# Designing a minibinder for a Paraprevotella DUF1573 protein

The target is a DUF1573 domain-containing protein from Paraprevotella.

Target sequence: MKRQNSIWIWLALIGCVWGFYFFWKQNSHQKSLRTPQDTPKEQPLTELKIKEKVIKLKSVKAGEIATANYILYNIGKNPLVIDYVNPDCNCTSCEISDSITAPGDSMQITLKFNSEGKAGTNFLNTVIKVNTPTELYKLGFVIHVNE

Starting binder: GKPPIPPEEMADGILNINRVYREQGNPYSEIEAERKGPYKTDIFITLEDGKKFTVEVEADENGNLSYKYKSEDGKEEEFKEVEDLLKYIEKEVQ

Modelled complex:
């Protein structure tokens, strides 16, 4: 009966190999490496105005998709370029009306929140990168999800 | 030369700072970042009550980041680790 401890050693070794493999695989997929191109002056800077940076959404039932819309005004002299977006949850996806917005025009960023499994009050945030002196902005929304 | 500070790292920093303020009862903070150069970025924080803070982020000659937390009244604290910065912010909000 005491000769079964070799099974535990075997299971421990398998667990370590799989754990190391999954750790490696997740870290390899953690982020796509940035292209090595460093172009700090690739875009002339403009100025933007954001109407609302934090939006309170009306409640939804768990499983529904909620939508937050943000209006960005290009109030500068050069095209406004959205470089990328970084949400704080994979439950949030981002749609943009145009990645380039002419001077004097506006564009819309739409954040879609999947409320499945998210009952309660949720504070969600997304950071965007733009070609303005202030290059990073946090866009937020709050929503209560009913079961 | 040393690599520039990646904007993605500063975006993650904004989200981490936001999480600390949210957990301390300030969920509606405005947080923005201005690039001051390839090796320096300033993060600006405005809380709902109007209080303002700045985190100056610099890279040294080896690419290691350091952080200087500044309040409107001129108090400054420096940190070499982001975890120490976040702990300081958590304590300061209390």
């Amino acid at each position: 009966m005491k000769r079964q401890n070799s099974i535990w050693i075997w299971l421990a070794l398998i667990g370590c190999v799989w754990g190391f493999y999954f750790f490696w695989k997740q870290n390899s997929h953690q982020k796509s490496l940035r292209t090595p191109q460093d172009t700090p002056k690739e875009q002339p800077l403009t100025e933007l105005k954001i109407k609302e940076k934090v939006i309170k959404l009306k409640s939804v039932k768990a499983g529904e998709i909620a939508t937050a819309n943000y209006i960005l005004y290009n109030i500068g002299k050069n095209p406004l370029v959205i470089d990328y977006v970084n949400p704080d949850c994979n439950c949030t996806s981002c749609e943009i009306s145009d990645s380039i917005t002419a001077p004097g025009d506006s564009m819309q960023i739409t954040l879609k929140f999947n409320s499945e499994g998210k009952a309660g009050t949720n504070f969600l945030n997304t950071v965007i990168k733009v070609n303005t002196p202030t290059e990073l902005y946090k866009l937020g929304f709050v929503i209560h999800v009913n079961e | 030369g040393k690599p520039p500070i990646p904007p993605e790292e500063m975006a993650d920093g904004i989200l981490n700072i936001n999480r600390v303020y949210r957990e301390q009862g300030n969920p509606y903070s405005e947080i923005e970042a201005e690039r001051k150069g390839p090796y320096k970025t300033d993060i600006f924080i405005t809380l709902e009550d109007g209080k303002k803070f700045t985190v100056e982020v610099e890279a040294d000659e080896n690419g290691n980041l350091s952080y200087k937390y500044k309040s409107e009244d001129g108090k400054e604290e420096e940190f070499k680790e982001v975890e120490d910065l976040l702990k300081y912010i958590e304590k300061e909000v209390q």

Every structure and outcome here is a computed prediction, untested by experiment.

## The binder's helix, loop and strand

Would E8->A/Y28->R/E30->N strengthen the binder's grip, given that E8 touches target Y84, Y28 rests on target V54, K56, F123 and V142, and E30 forms a salt bridge with target K53?

No, the predicted grip is far weaker, and the mutant has no reliable placement. Trading an aromatic ring for a positive charge beside target lysines may contribute, but the three mutations cannot be separated.

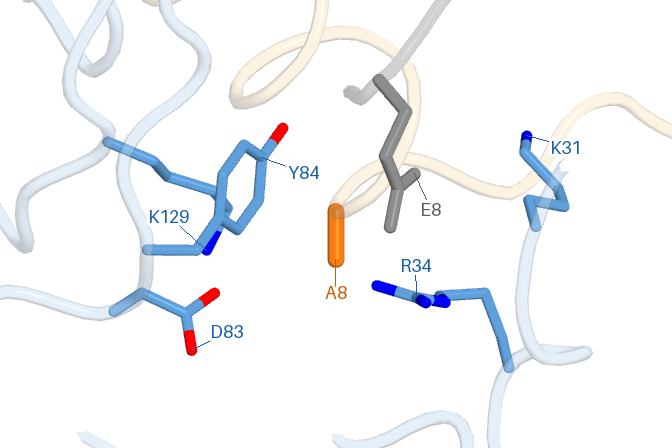
E8->A overlaid on the earlier pose near target Y84 and K129, with the old side chain gray, the new one orange and target residues blue. Each close-up shows one of several predicted models, with close polar atoms joined by dashes; the text goes by what most predictions agree on, which may be fewer bonds.

Binder P7 contacts target Y84 and K129, A11 target V127, and P27 target F123. Does P7->V/A11->L/P27->M reduce the hold?

Yes, the modelled hold falls sharply, leaving no trustworthy pose. Leucine may be too large for the spot where alanine brings the helix close to the target.

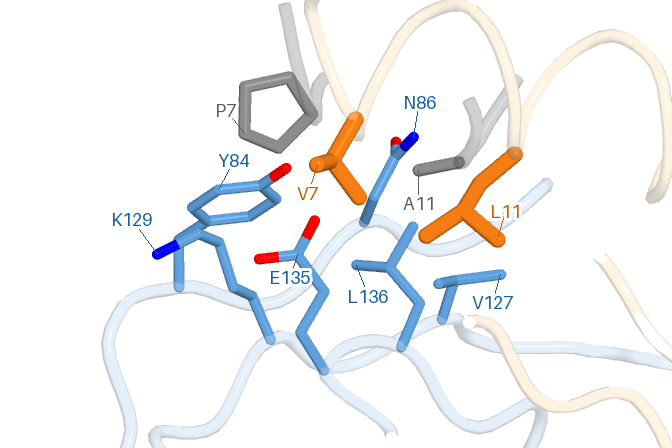
A11->L and P7->V overlaid on the earlier pose near target Y84, V127 and K129.

Does R22->I/E34->K improve recognition, where binder R22 leans on target F123 and E34 on target P133 and T134?

Yes, predicted recognition improves, and this mutant becomes the running best. Both new residues keep the old partners, though binder Y28 leaves F123. Isoleucine plausibly suits that ring, and lysine removes a negative charge near target E135. Either could be responsible.

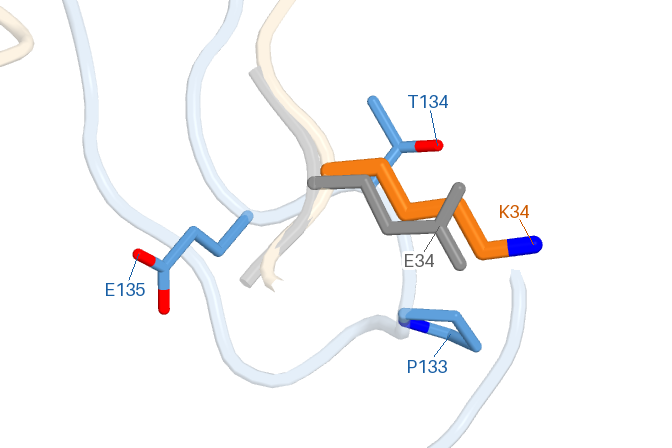
E34->K beside target P133, T134 and E135.

## The helix face and its neighbors

Binder E8 hydrogen-bonds to target Y84 through backbone, D12 bonds to target N86, and I22 touches target F123. What does E8->L/D12->N/I22->H do to the complex?

It weakens it in the prediction. All three partners remain, but the binder shifts and its N18 loses a hydrogen bond to target K138. That loss, or the more polar histidine against F123, could explain the decline.

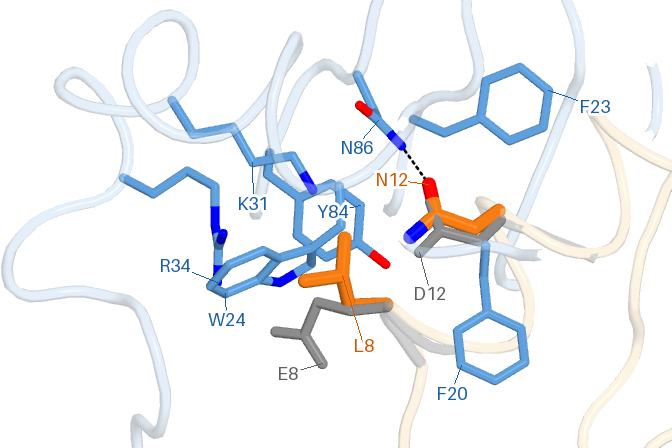
E8->L and D12->N near target Y84 and N86, with the old binder overlaid on the new pose.

Would P7->E/R35->Y tighten the grip, with binder P7 lying against target Y84 and K129, and R35 paired with target E135?

No, the computed grip is much weaker, with no dependable pose. Tyrosine cannot form arginine's salt bridge, and glutamate may be a poor substitute for proline against an aromatic ring.

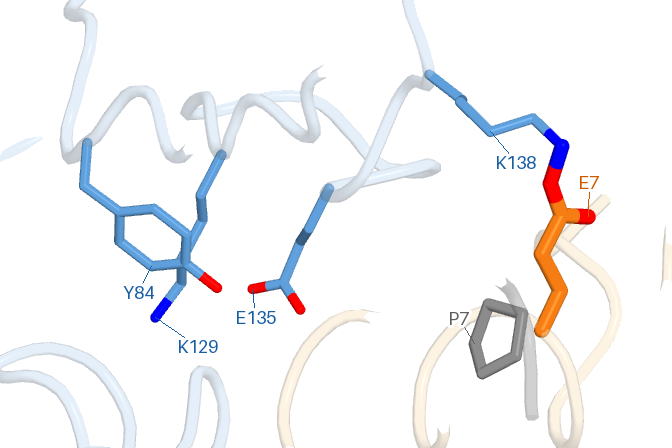
P7->E near target Y84, K129 and E135.

Does P7->T/L15->F/S29->A loosen the hold? Binder P7 meets target Y84 and K129, L15 covers target D88, N125 and V127, and S29 makes a backbone bond to target K138.

No, the predicted hold becomes firmer, and this is the new running best. F15 also reaches target N86 and T126, while A29 keeps the backbone bond. In the shifted pose, binder T7 and A11 touch Y84, though T7 and E8 make no backbone bond to it. The ring's wider coverage is a likely contributor, but it is not tested alone.

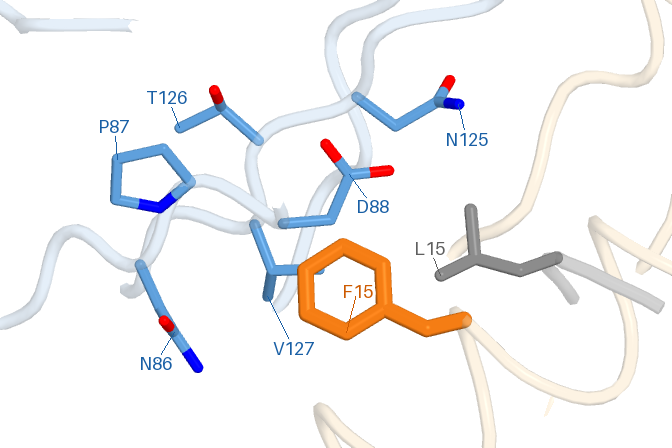
L15->F against target N86, D88, N125, T126 and V127.

## The paired strand and the middle of the helix

Binder E30 forms a salt bridge with target K53, and I31 pairs backbone to backbone with target K138. Does E30->F/I31->N improve recognition?

No, modelled recognition is far worse, and no convincing complex forms. Asparagine favors strands less than isoleucine does, so the pairing may suffer just as phenylalanine removes a polar partner for K53.

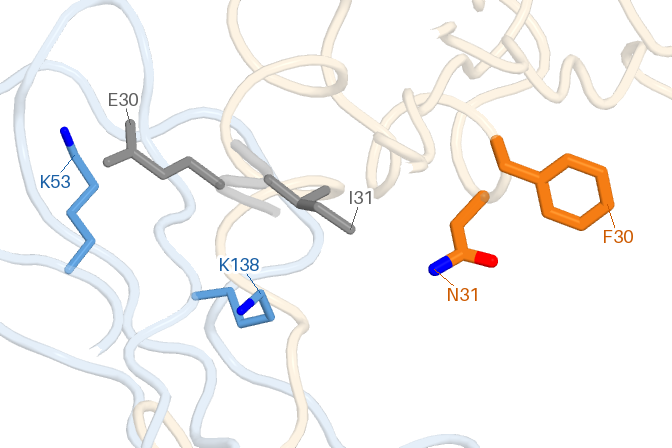
E30->F and I31->N overlaid on the earlier pose near target K53 and K138.

What does F15->H/A29->W do to the complex, given that binder F15 spans target N86, D88 and N125 through V127, and A29 bonds to target K138 through backbone?

It greatly weakens the predicted complex and leaves the pose uncertain. Histidine offers less nonpolar surface than phenylalanine, and tryptophan may crowd the loop leading into the strand.

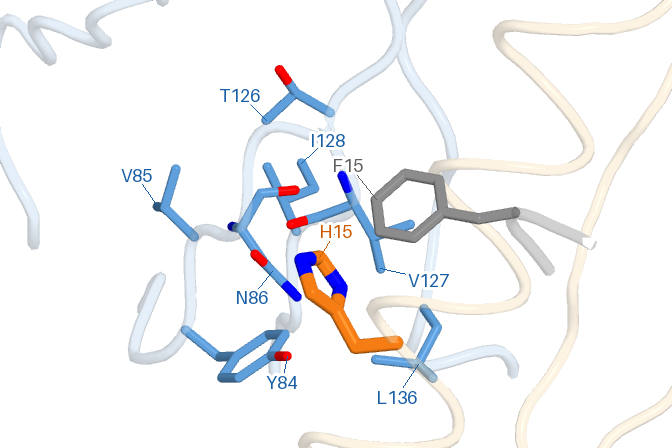
F15->H overlaid on the earlier pose near target N86, T126 and V127.

Binder P27 touches target F123, E30 and E32 both form salt bridges with target K53, and E32 also rests on target T134 and Y137. Would P27->L/E30->Q/E32->Q strengthen the grip?

No, the computed grip weakens severely, with no credible placement. Glutamine keeps glutamate's length without its charge, so K53 loses both acidic partners. Removing proline may also loosen the loop.

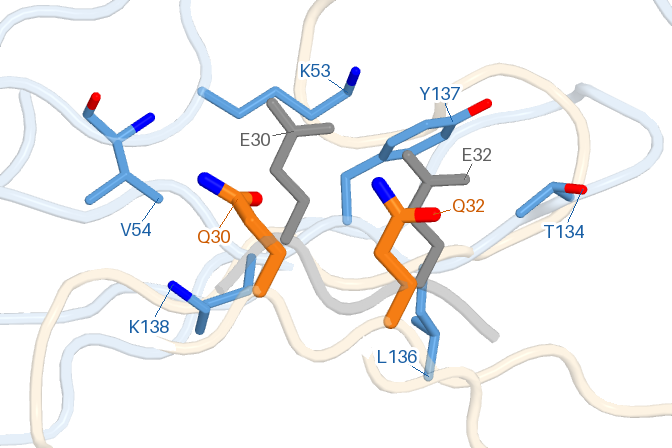
E32->Q and E30->Q overlaid on the earlier pose near target K53, T134 and Y137.

Does E8->D/F15->L/Y28->E reduce the hold, when binder E8 only grazes target Y84, F15 covers the patch around target N125, and Y28 lies on target V54, K56 and V142?

Yes, the predicted hold is greatly reduced. The pose shifts, with D8 bonding to Y84 and E28 gaining a hydrogen bond to N125 and a salt bridge to target K138. L15, however, misses target N86 and T126. The new polar contacts apparently cannot make up for two lost rings.

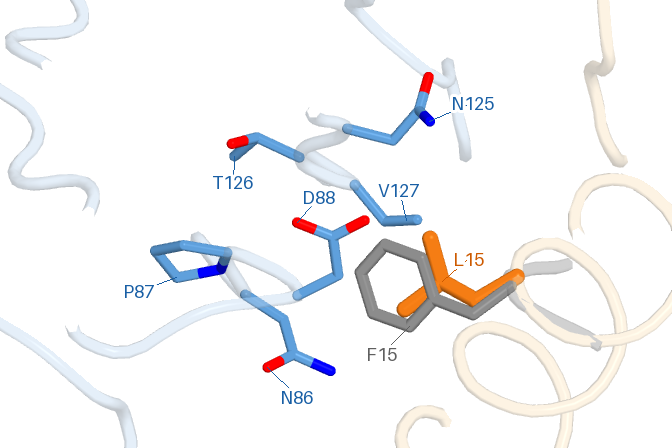
F15->L beside target N86, D88, N125, T126 and V127.

With binder F15 on that same patch and E30 paired with target K53, does F15->I/E30->N improve recognition?

No, it worsens in the model. The binder moves, I15 falls short of target N86 and T126, and N30 makes a hydrogen bond to K53 in place of the salt bridge. Reduced coverage is a plausible cause, though the lost charge could contribute.

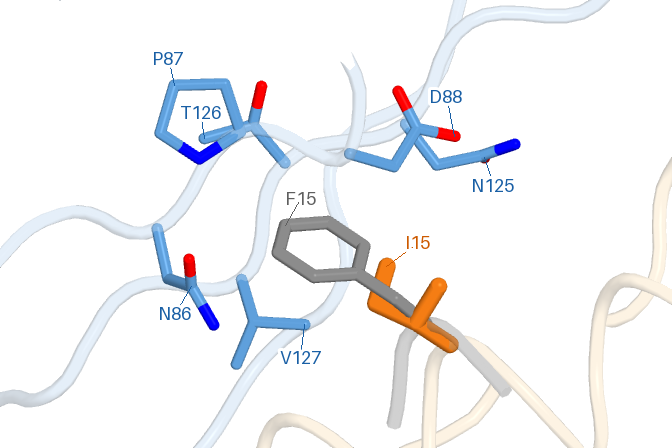
F15->I beside target N86, D88, N125, T126 and V127.

Binder N18 hydrogen-bonds to target N125 and touches target K138, one helical turn from F15 and its patch. What does F15->Y/N18->Q do to the complex?

It weakens it markedly, according to the prediction. Y15 bonds to the backbone of target N86 and V127, but the pose shifts and Q18 lacks the bond to N125. Fitting in the hydroxyl or the longer amide may push the helix out of position.

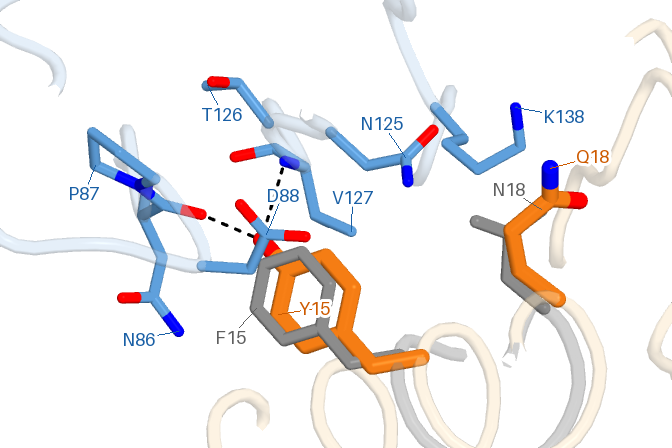
F15->Y and N18->Q near target N86, N125, V127 and K138.

Would E30->D/E32->D/A33->G strengthen the grip, where both binder glutamates reach target K53 and A33 pairs with the backbone of target E135 and L136?

No, the modelled grip is far weaker, and the placement is unreliable. The charges survive, but on shorter side chains that may not reach. Aspartate and glycine are also poor strand formers.

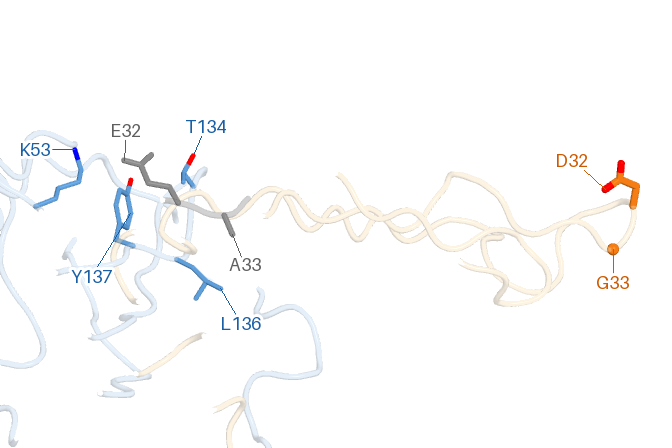
E32->D and A33->G overlaid on the earlier pose near target K53, L136 and Y137.

Binder A33 also sits against the side of target L136, and K34 against target P133 and T134. Does A33->Y/K34->H reduce the hold?

Yes, the expected hold drops steeply, with no settled pose. Tyrosine probably needs more room than L136 allows, which could pry the strands apart, although histidine's share is unknown.

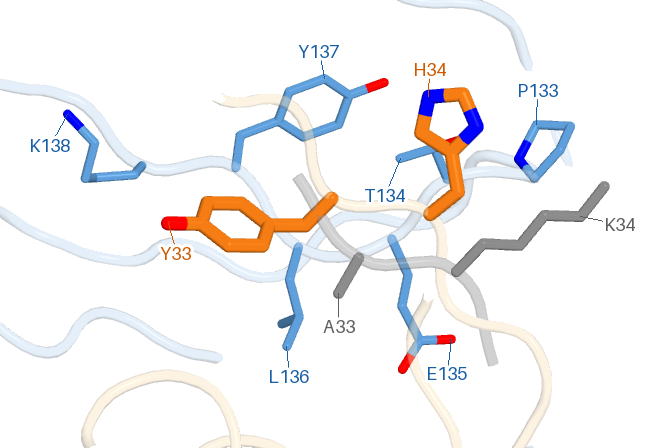
A33->Y and K34->H overlaid on the earlier pose near target P133, T134 and L136.

## The rim and the supporting scaffold

Does K2->P/F44->N/K80->D improve recognition, when none of these binder residues consistently touches the target?

No, predicted recognition is about the same, so the running best stands. The pose moves, but the replacements make no lasting target contact either, which probably explains the lack of effect.

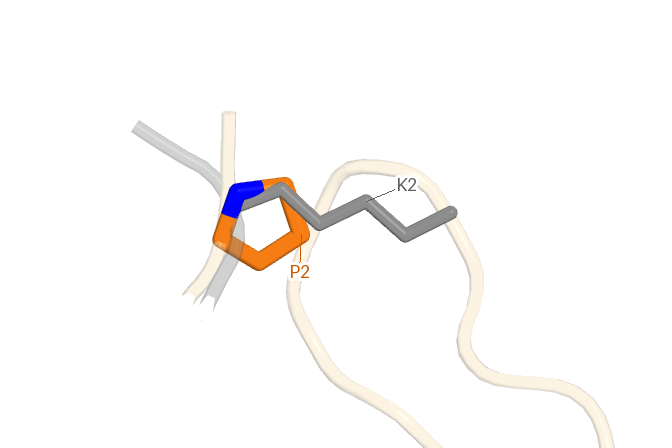
K2->P with the old binder overlaid on the new pose and no target residue near enough to draw.

Binder P6 has no regular target partner, I22 touches target F123, and E30 pairs with target K53. What does P6->T/I22->L/E30->N do to the complex?

It strengthens the predicted complex and becomes the running best. In a shifted pose, T6 reaches target D38, L22 stays on F123, N30 hydrogen-bonds to K53, and binder E8 gains a bond to target Y84. The added contacts near the helix's start may drive the gain. E30's charge appears dispensable here, with binder E32 still pairing with K53.

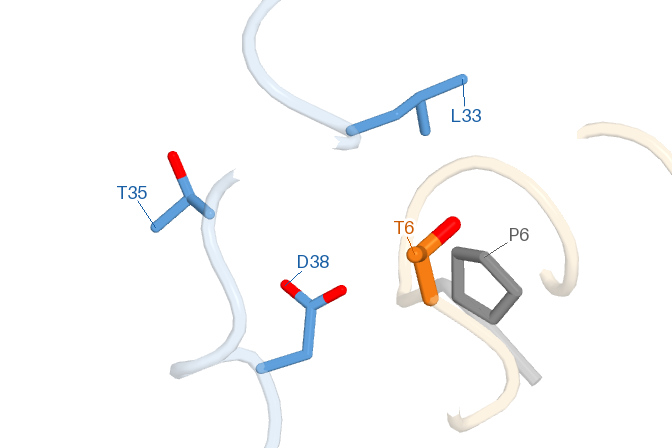
P6->T near target L33, T35 and D38.

Would Y28->E/I45->V strengthen the grip, with binder Y28 resting on target V54 and I45 making no sustained target contact?

No, the computed grip is much weaker. E28 still touches V54 and adds a salt bridge to target K56, while binder I31 gains contact with target K138, but binder N18 loses its bond to target N125. Losing the ring is the likelier cause, since every mutant lacking Y28 fares badly, though V45 could affect the fold.

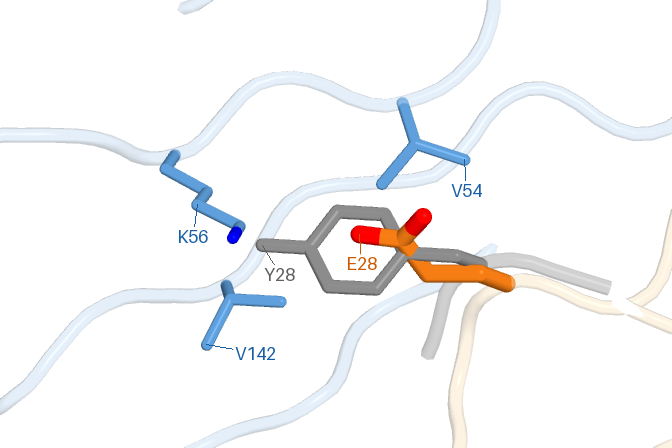
Y28->E beside target V54, K56 and V142.

Binder T7 touches target Y84 and makes a backbone bond to target D38, while E8 hydrogen-bonds to Y84. Does T7->V/E8->K reduce the hold?

No, the predicted hold is essentially unaffected, and the running best is retained. V7 rests on Y84 and target K129, K8 only brushes Y84, and binder T6 leaves D38. Valine's packing may offset the lost bonds, or those bonds may matter little.

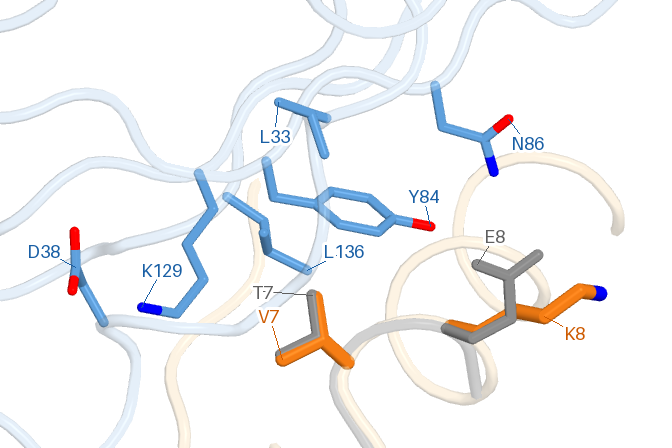
T7->V and E8->K near target D38, Y84 and K129.

## What the target wants from a binder

The best design carries P6->T/P7->T/L15->F/R22->L/S29->A/E30->N/E34->K. It is predicted to bind far better than the starting binder, with a confidently modelled interface.

Final binder: GKPPITTEEMADGIFNINRVYLEQGNPYANIEAKRKGPYKTDIFITLEDGKKFTVEVEADENGNLSYKYKSEDGKEEEFKEVEDLLKYIEKEVQ

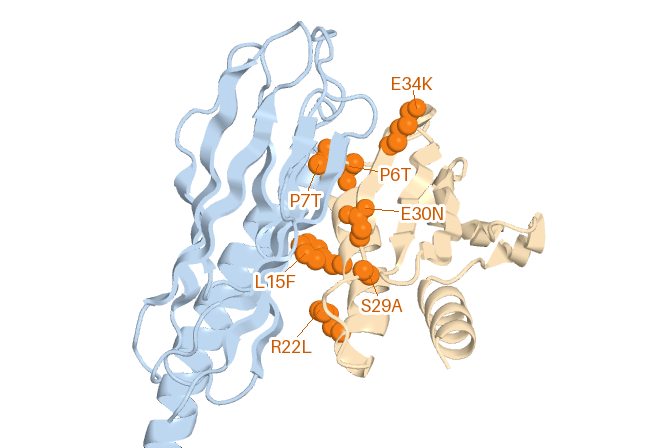
The final complex, with the target pale blue, the binder pale orange and side chains that differ from the start as orange spheres.

The predictions favor a helix lying across the target's sheet and a strand pairing with its edge. Because mutations come in groups, each single-position preference is an inference.

On the binder's helix, they favor a small A11, nonpolar I14 over target V127 and L136, and phenylalanine at 15 across target N86, D88, N125 and V127. Mutants with smaller or more polar residues at 15 fare worse. Binder N18 supplies a short amide for target N125, and an aliphatic residue at 22 suits target F123. Positions 7 and 8 tolerate some variation.

In the binder's loop, they favor P27 against target F123, aromatic Y28 against target V54, and a small residue at 29. On the strand, they favor I31 and A33 pairing with target K138, E135 and L136, and a full-length glutamate at 32 for target K53. Position 30 can be a neutral hydrogen-bonding residue.

The changes to avoid are bulk at binder positions 11, 29 and 33, poor strand formers at 31 through 33, a charge in place of Y28, and removal of both acids facing target K53. New polar bonds do not rescue the modelled mutants that give up an aromatic contact.